The starting design is a 70-residue minibinder that lays its second and third helices across strands and loops of its target, a bacterial cyclophilin TM1367-like domain-containing protein. All the structures and binding effects described here are computed predictions, not measurements.

Target sequence: MARGLFAATFCDIAKAKNHPDELEGEDNMARHITMQINGKIVVAELLDNKAPNVAAAFADSLPCKSFSTHAKFAGEELIVMMPFFCNPENEILNVKPGDIGFYPGRQTICIFYGDTQPFGKVSVFAKITKGLEHLKPAGQKILSKGPIPTTITLS

Starting binder: SNEDVYLSGEDLRRYREVKKEVRAMKDKGEKGRALFDFFVARVEEYRPESGKAAQGAVDLVFEAVEELVL

Predicted complex (target, then binder):
């Protein structure tokens, strides 16, 4: 029953607010978020059908001003502290570049941008549709100069 | 190199002060978003001299979150 010190909203109920018949992902129903990382724009699509509760809690926390840090061991992965908590949903171990997942124990989102070996499953709730190429330079900057400002807004 | 100290005594003391400030805000009834925004602002104000020291500071912050709330 861990609670994040910084959580603005709680989604302790692991109930899927799903409408499985909406899995076709029609363009006019897909929600997008815009991130500003290292002075660049990165856009992602929320996976409202596969991770309805995490996506909703994440979206309810926006706009968000935070910082990006970097994984020490898992590879090419940014880590962004977030002001929401939600129980796990749509847990995937074999993530791909562009996937964005949530780690409840840290209240962080993880942005996978290249080669990674995650230590455990992550609740994947979004995928990058534009700007993935900006994350390798951002990762290099974080590794050399420390955390960088990051803003996230609902598009 | 995992065993190396990433923060000076001054940096560690400053981090502990931020932790106390967050606790005091919580005790006064501040909501989680206000705590989060305060913490983010304090991390941005704090810029260690090197990337290694900066990563160390972030690591201690995550450890403190786990200690305080999780």

On binder helix 2, F36 nestles among the target's C64, S66, M81, M82 and P83, V40 and V43 cover target F67, and R33 hydrogen-bonds to the target backbone at S61 and P63. From helix 3, V58 and F62 meet target T69, F62 and V65 touch target M81, and D59 forms a salt bridge with target K72.

The first variant swaps F to V at position 62, removing a ring that rests on target T69, M81 and T108. The swap is predicted to be harmless but brings no gain, so F62 stays. Valine makes no lasting contact, which suggests that the ring contributes little in this pose.

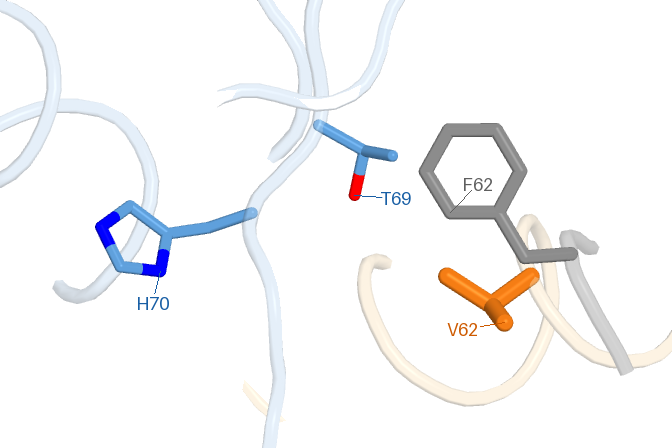
F to V at position 62 near target T69 and H70, with the old side chain gray, the new one orange and target residues blue. Here and below, any dashes link polar atoms that lie close in one sampled model; the text counts only contacts that most of the models share.

Next comes L to M at position 68, a helix 3 site with no regular hold on the target. Predicted binding is essentially unchanged, and leucine is retained. The flexible methionine does reach target M81, but that contact apparently adds little.

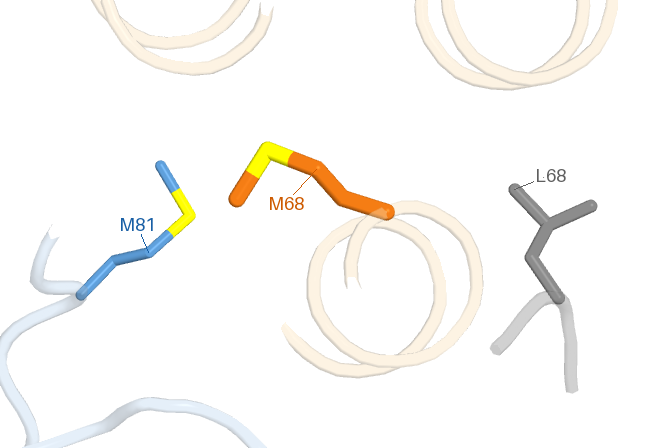
L to M at position 68, beside target M81.

Swapping G to L at position 32 puts a side chain on helix 2 where glycine makes no stable contact. This is expected to help greatly, and the variant becomes the best design so far. Leucine lies against target P83, F85 and Q107, and the pose shifts, bringing binder V69 onto F85 too, while binder R33 loses its backbone hydrogen bonds. Covering the nonpolar proline and phenylalanine rings probably drives the gain, and leucine also favors a helix more than glycine does.

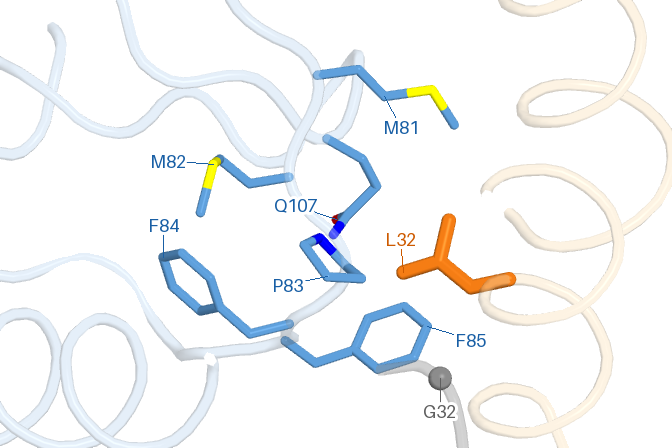
G to L at position 32, with target residues including P83, F84, F85 and Q107.

With L32 in place, V to A at position 40 trims a helix 2 residue that now leans on target K65 and F67. The change is predicted to be harmful. Alanine only grazes those residues, so it likely leaves a gap that valine fills.

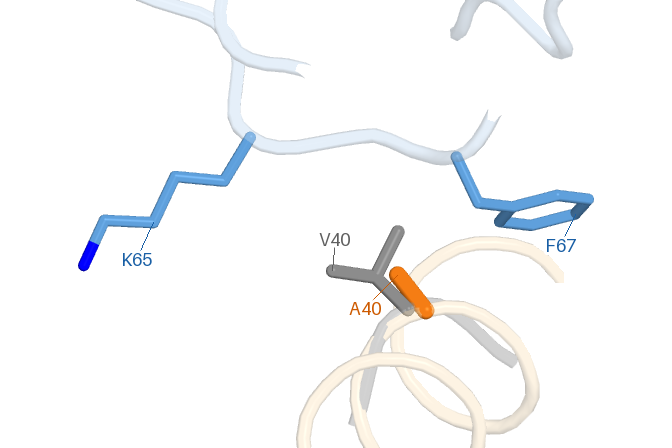
V to A at position 40, next to target K65 and F67.

Binder R33 still touches target P83, and the next swap is R to Y at position 33. It is expected to hurt badly. The variant has no reliably modelled pose, so the loss cannot be traced to any particular tyrosine contact.

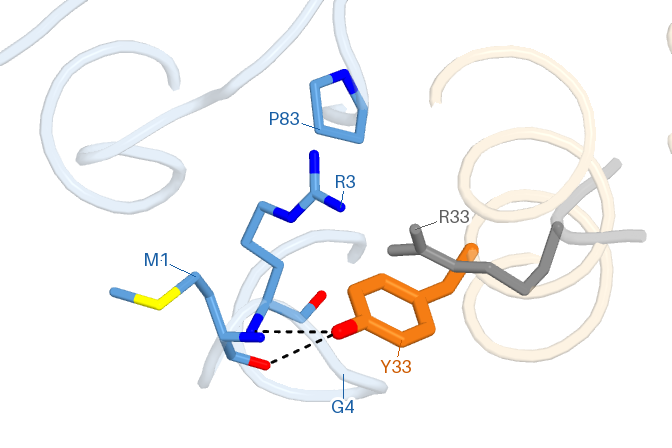
R to Y at position 33, shown with target M1, R3, G4 and P83.

On helix 3, F to Y at position 62 adds a hydroxyl to a ring that now sits against target R106 and T108. The predicted effect is harmful. Tyrosine keeps both neighbors and adds target M81, while binder V43 loses target P149. One possible cost is partly burying a hydroxyl without giving it a hydrogen-bond partner.

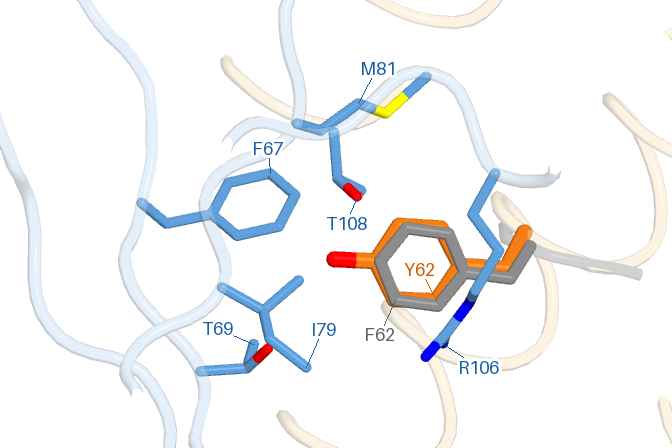
F to Y at position 62, among target F67, T69, I79, M81, R106 and T108.

Going from F to G at position 62 takes that same ring away from target R106 and T108. This is expected to hurt. Glycine has no persistent contact, and the salt bridge from binder D59 to target K72 disappears. Since valine is tolerated in the starting pose, either the ring matters more after the shift or glycine may loosen the helix.

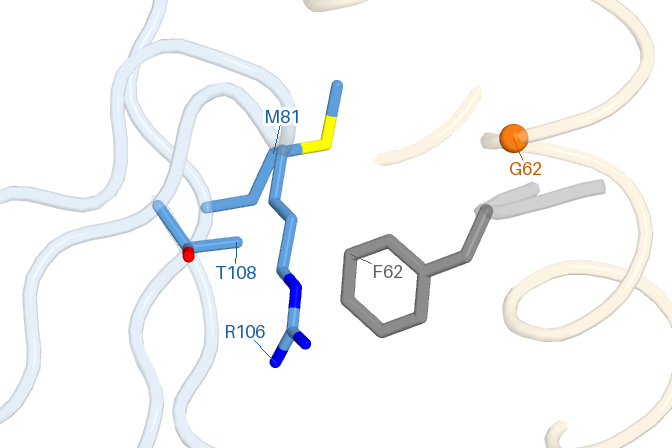
F to G at position 62, with target M81, R106 and T108.

The swap of V to M at position 40 lengthens the side chain facing target K65 and F67. It is predicted to be harmful. Methionine adds target S66, but binder F36 loses target M82 and binder F62 loses target R106. Taken with the alanine result, this suggests a space sized for valine.

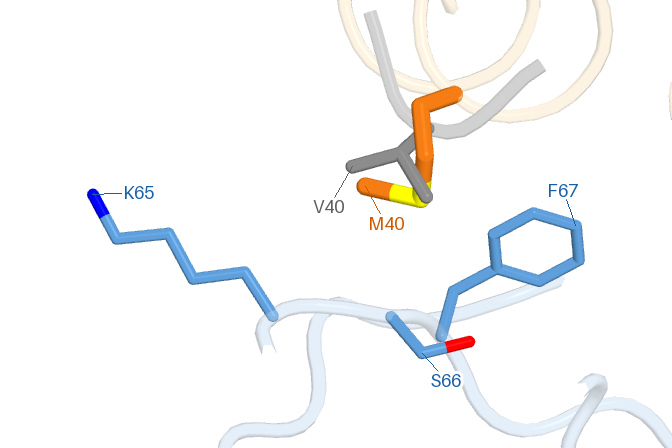
V to M at position 40, alongside target K65, S66 and F67.

In helix 2, R to K at position 42 keeps the positive charge on a residue with no consistent target partner. The swap is predicted to be helpful and is carried forward with L32. Lysine itself only brushes target F67, but binder F39 and V43 gain target S66, and binder E44 pairs with target K65 as the bridge to target K72 is lost. The benefit therefore looks indirect, perhaps reflecting how helix 2 settles.

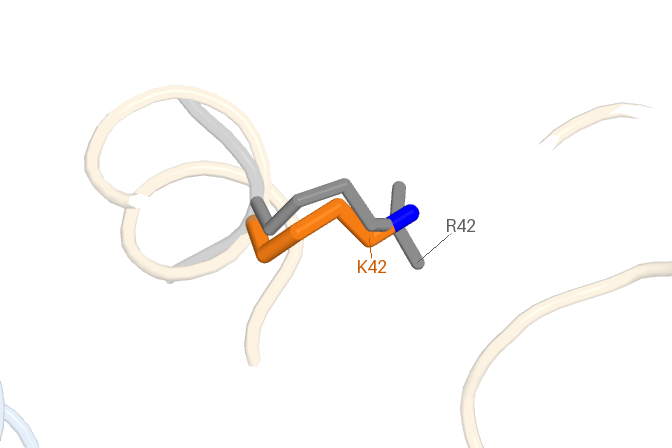
R to K at position 42, with no target residue near enough to draw.

Changing F to Y at position 36 alters the ring lodged among target C64, M81, M82 and P83. Expect this one to hurt. Tyrosine gains a hydrogen bond to the target's K65 backbone but gives up both methionines, and the polar bond probably cannot repay the lost hydrophobic packing.

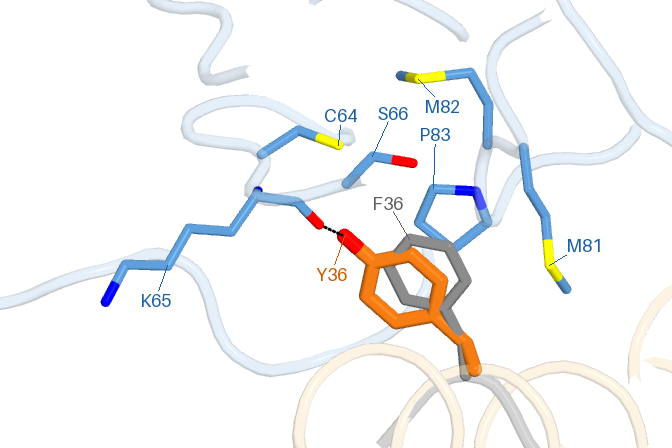
F to Y at position 36, among target C64, K65, S66, M81, M82 and P83.

In a binder loop, D to S at position 27 removes a charge that has no steady partner on the target. The change is predicted to be harmless, without an advantage, and is not kept. Serine also stays off the target, while elsewhere binder F39 gains target M81 and binder K52 releases target K145.

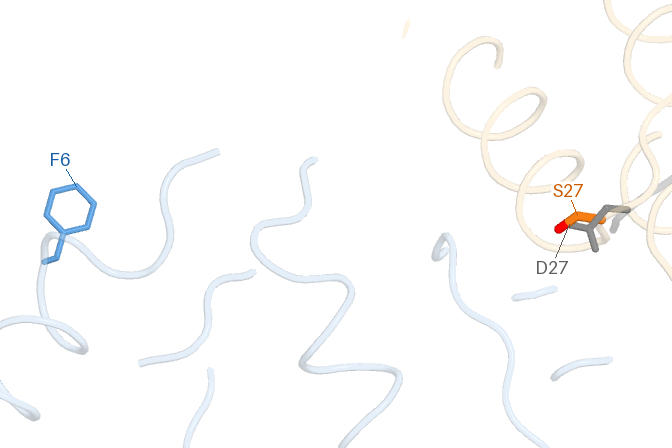
D to S at position 27, shown with target F6.

Back on helix 2, E to A at position 44 removes the carboxylate that pairs with target K65. This is predicted to be harmful. Alanine touches target F67 instead and the pose shifts, so the salt bridge may have been helping to position the helix.

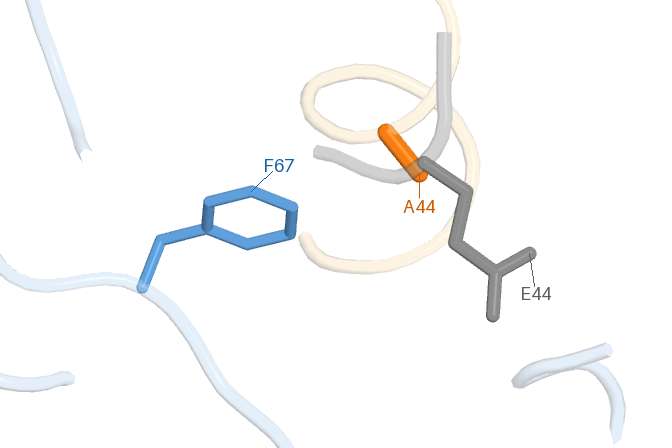
E to A at position 44, beside target F67.

The swap of E to W at position 44 trades the same salt bridge for a large aromatic group. It is expected neither to help nor to hurt, and glutamate stays. In a shifted pose, tryptophan spreads over target K65, P149 and T151 and hydrogen-bonds to the target's S66 backbone, which plausibly makes up for the missing charge pair.

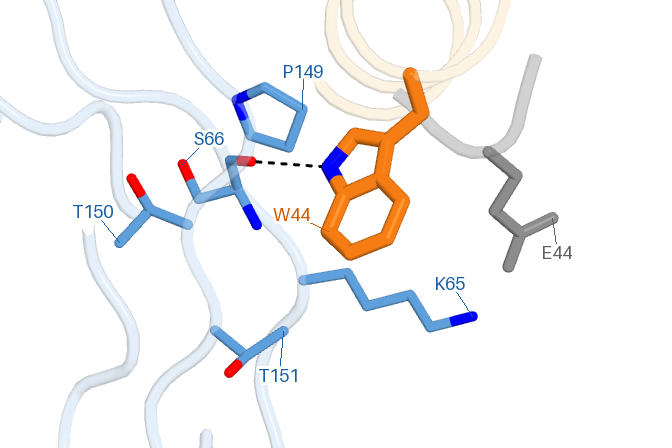
E to W at position 44, with target K65, S66, P149, T150 and T151.

With E to R at position 44, the charge facing target K65 is reversed. That is expected to hurt. Arginine lies on target F67, possibly repelled by the lysine. Glutamate and tryptophan both engage K65, whereas alanine and arginine do not, which may explain the pattern here.

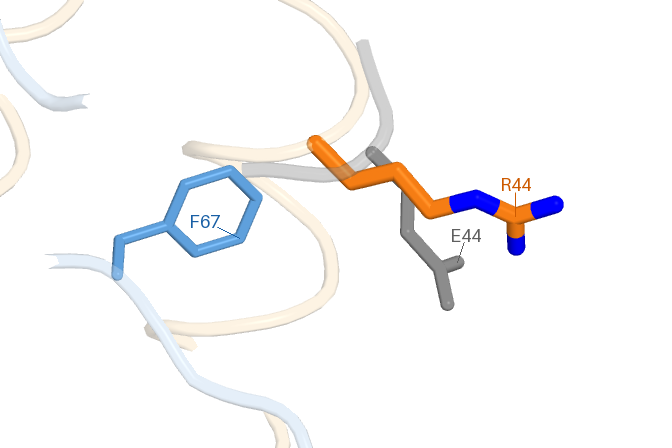
E to R at position 44, next to target F67.

In the best design so far, binder R33 only skims target P83. Swapping R to F at position 33 is predicted to be very harmful. The ring does settle on P83, but the pose moves, binder F36 loses target C64, and binder F39 and V43 lose target S66. Given the tyrosine result, an aromatic ring here seems to disturb the seating of helix 2.

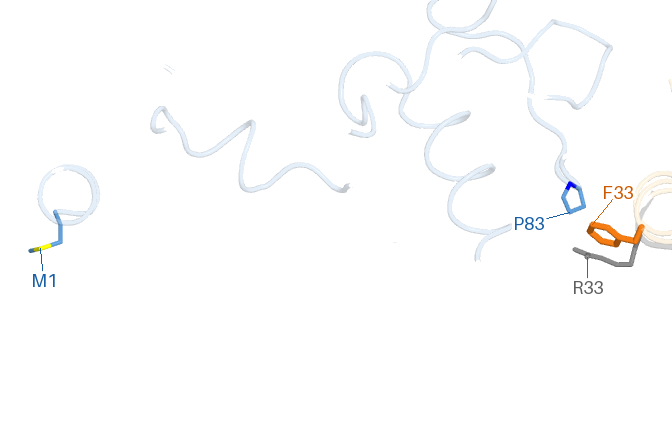
R to F at position 33, near target M1 and P83.

On helix 3, K to E at position 52 changes a residue that rests against target K145 and shares a backbone-to-backbone hydrogen bond with it. The swap is expected to hurt. Although opposite charges might attract, glutamate holds no stable contact. The original interaction probably depends more on backbone placement and packing than on charge, though its loss is tolerated in the S27 variant and so is not a full explanation.

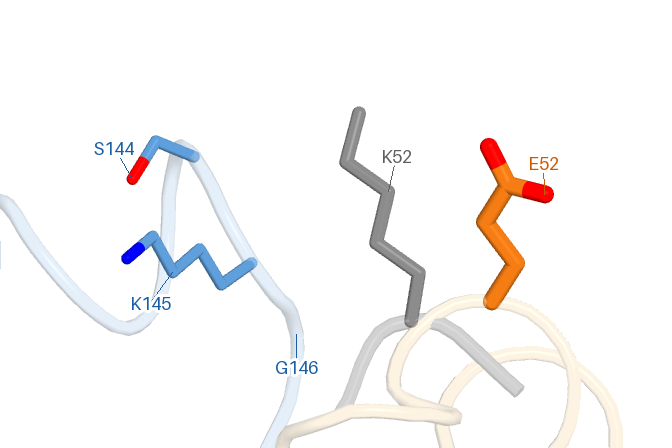
K to E at position 52, with target S144, K145 and G146.

Also on helix 3, V to F at position 61 enlarges a side chain that touches target M81. It is predicted to be very helpful and is kept. Phenylalanine has the same partner, while binder V40 gains target F67 and M81, binder F36 regains target S66, and binder F39 and V43 give up some contacts. Aromatic rings pack well against methionine, so fuller burial of M81 is a likely reason.

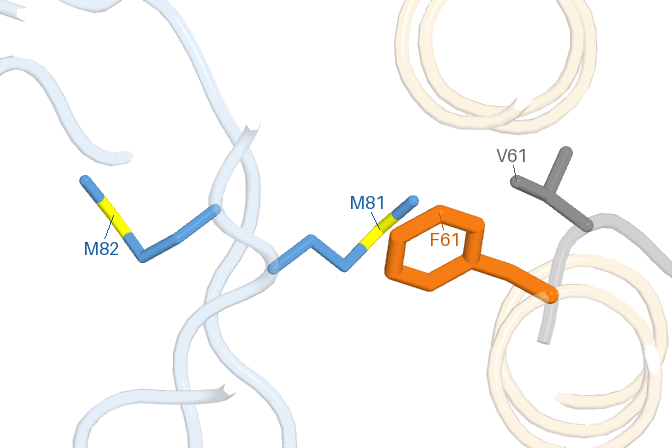
V to F at position 61, beside target M81 and M82.

The best design overall combines G to L at position 32, R to K at position 42 and V to F at position 61. It is predicted to bind far better than the start, with a confidently modelled interface.

Final binder: SNEDVYLSGEDLRRYREVKKEVRAMKDKGEKLRALFDFFVAKVEEYRPESGKAAQGAVDLFFEAVEELVL

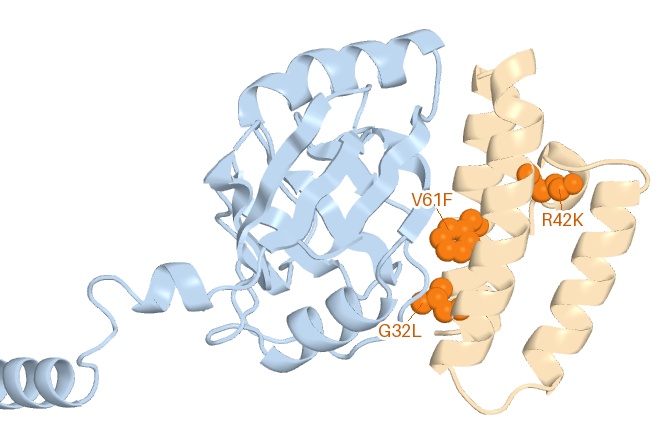
The final complex, with the target pale blue, the binder pale orange and the side chains that differ from the start as orange spheres.

For this target, the predictions favor hydrophobic cover over its loop from M81 to F85. That means leucine at binder position 32 against P83 and F85, phenylalanine at 36 against both methionines, and phenylalanine at 61 on M81. Beside these, they favor a compact valine at binder position 40 on target F67, phenylalanine at 62 against target R106 and T108, and lysine over arginine at 42. Acidic binder residues D59 and E66 complete the final interface by pairing with target K72 and R106.

The predictions also favor keeping binder R33, E44 and K52, although the final contacts do not fully explain why, and tryptophan is tolerated at 44. The binder swaps they argue against are aromatics at 33, tyrosine at 36 or 62, glycine at 62, alanine or methionine at 40, alanine or arginine at 44, and glutamate at 52.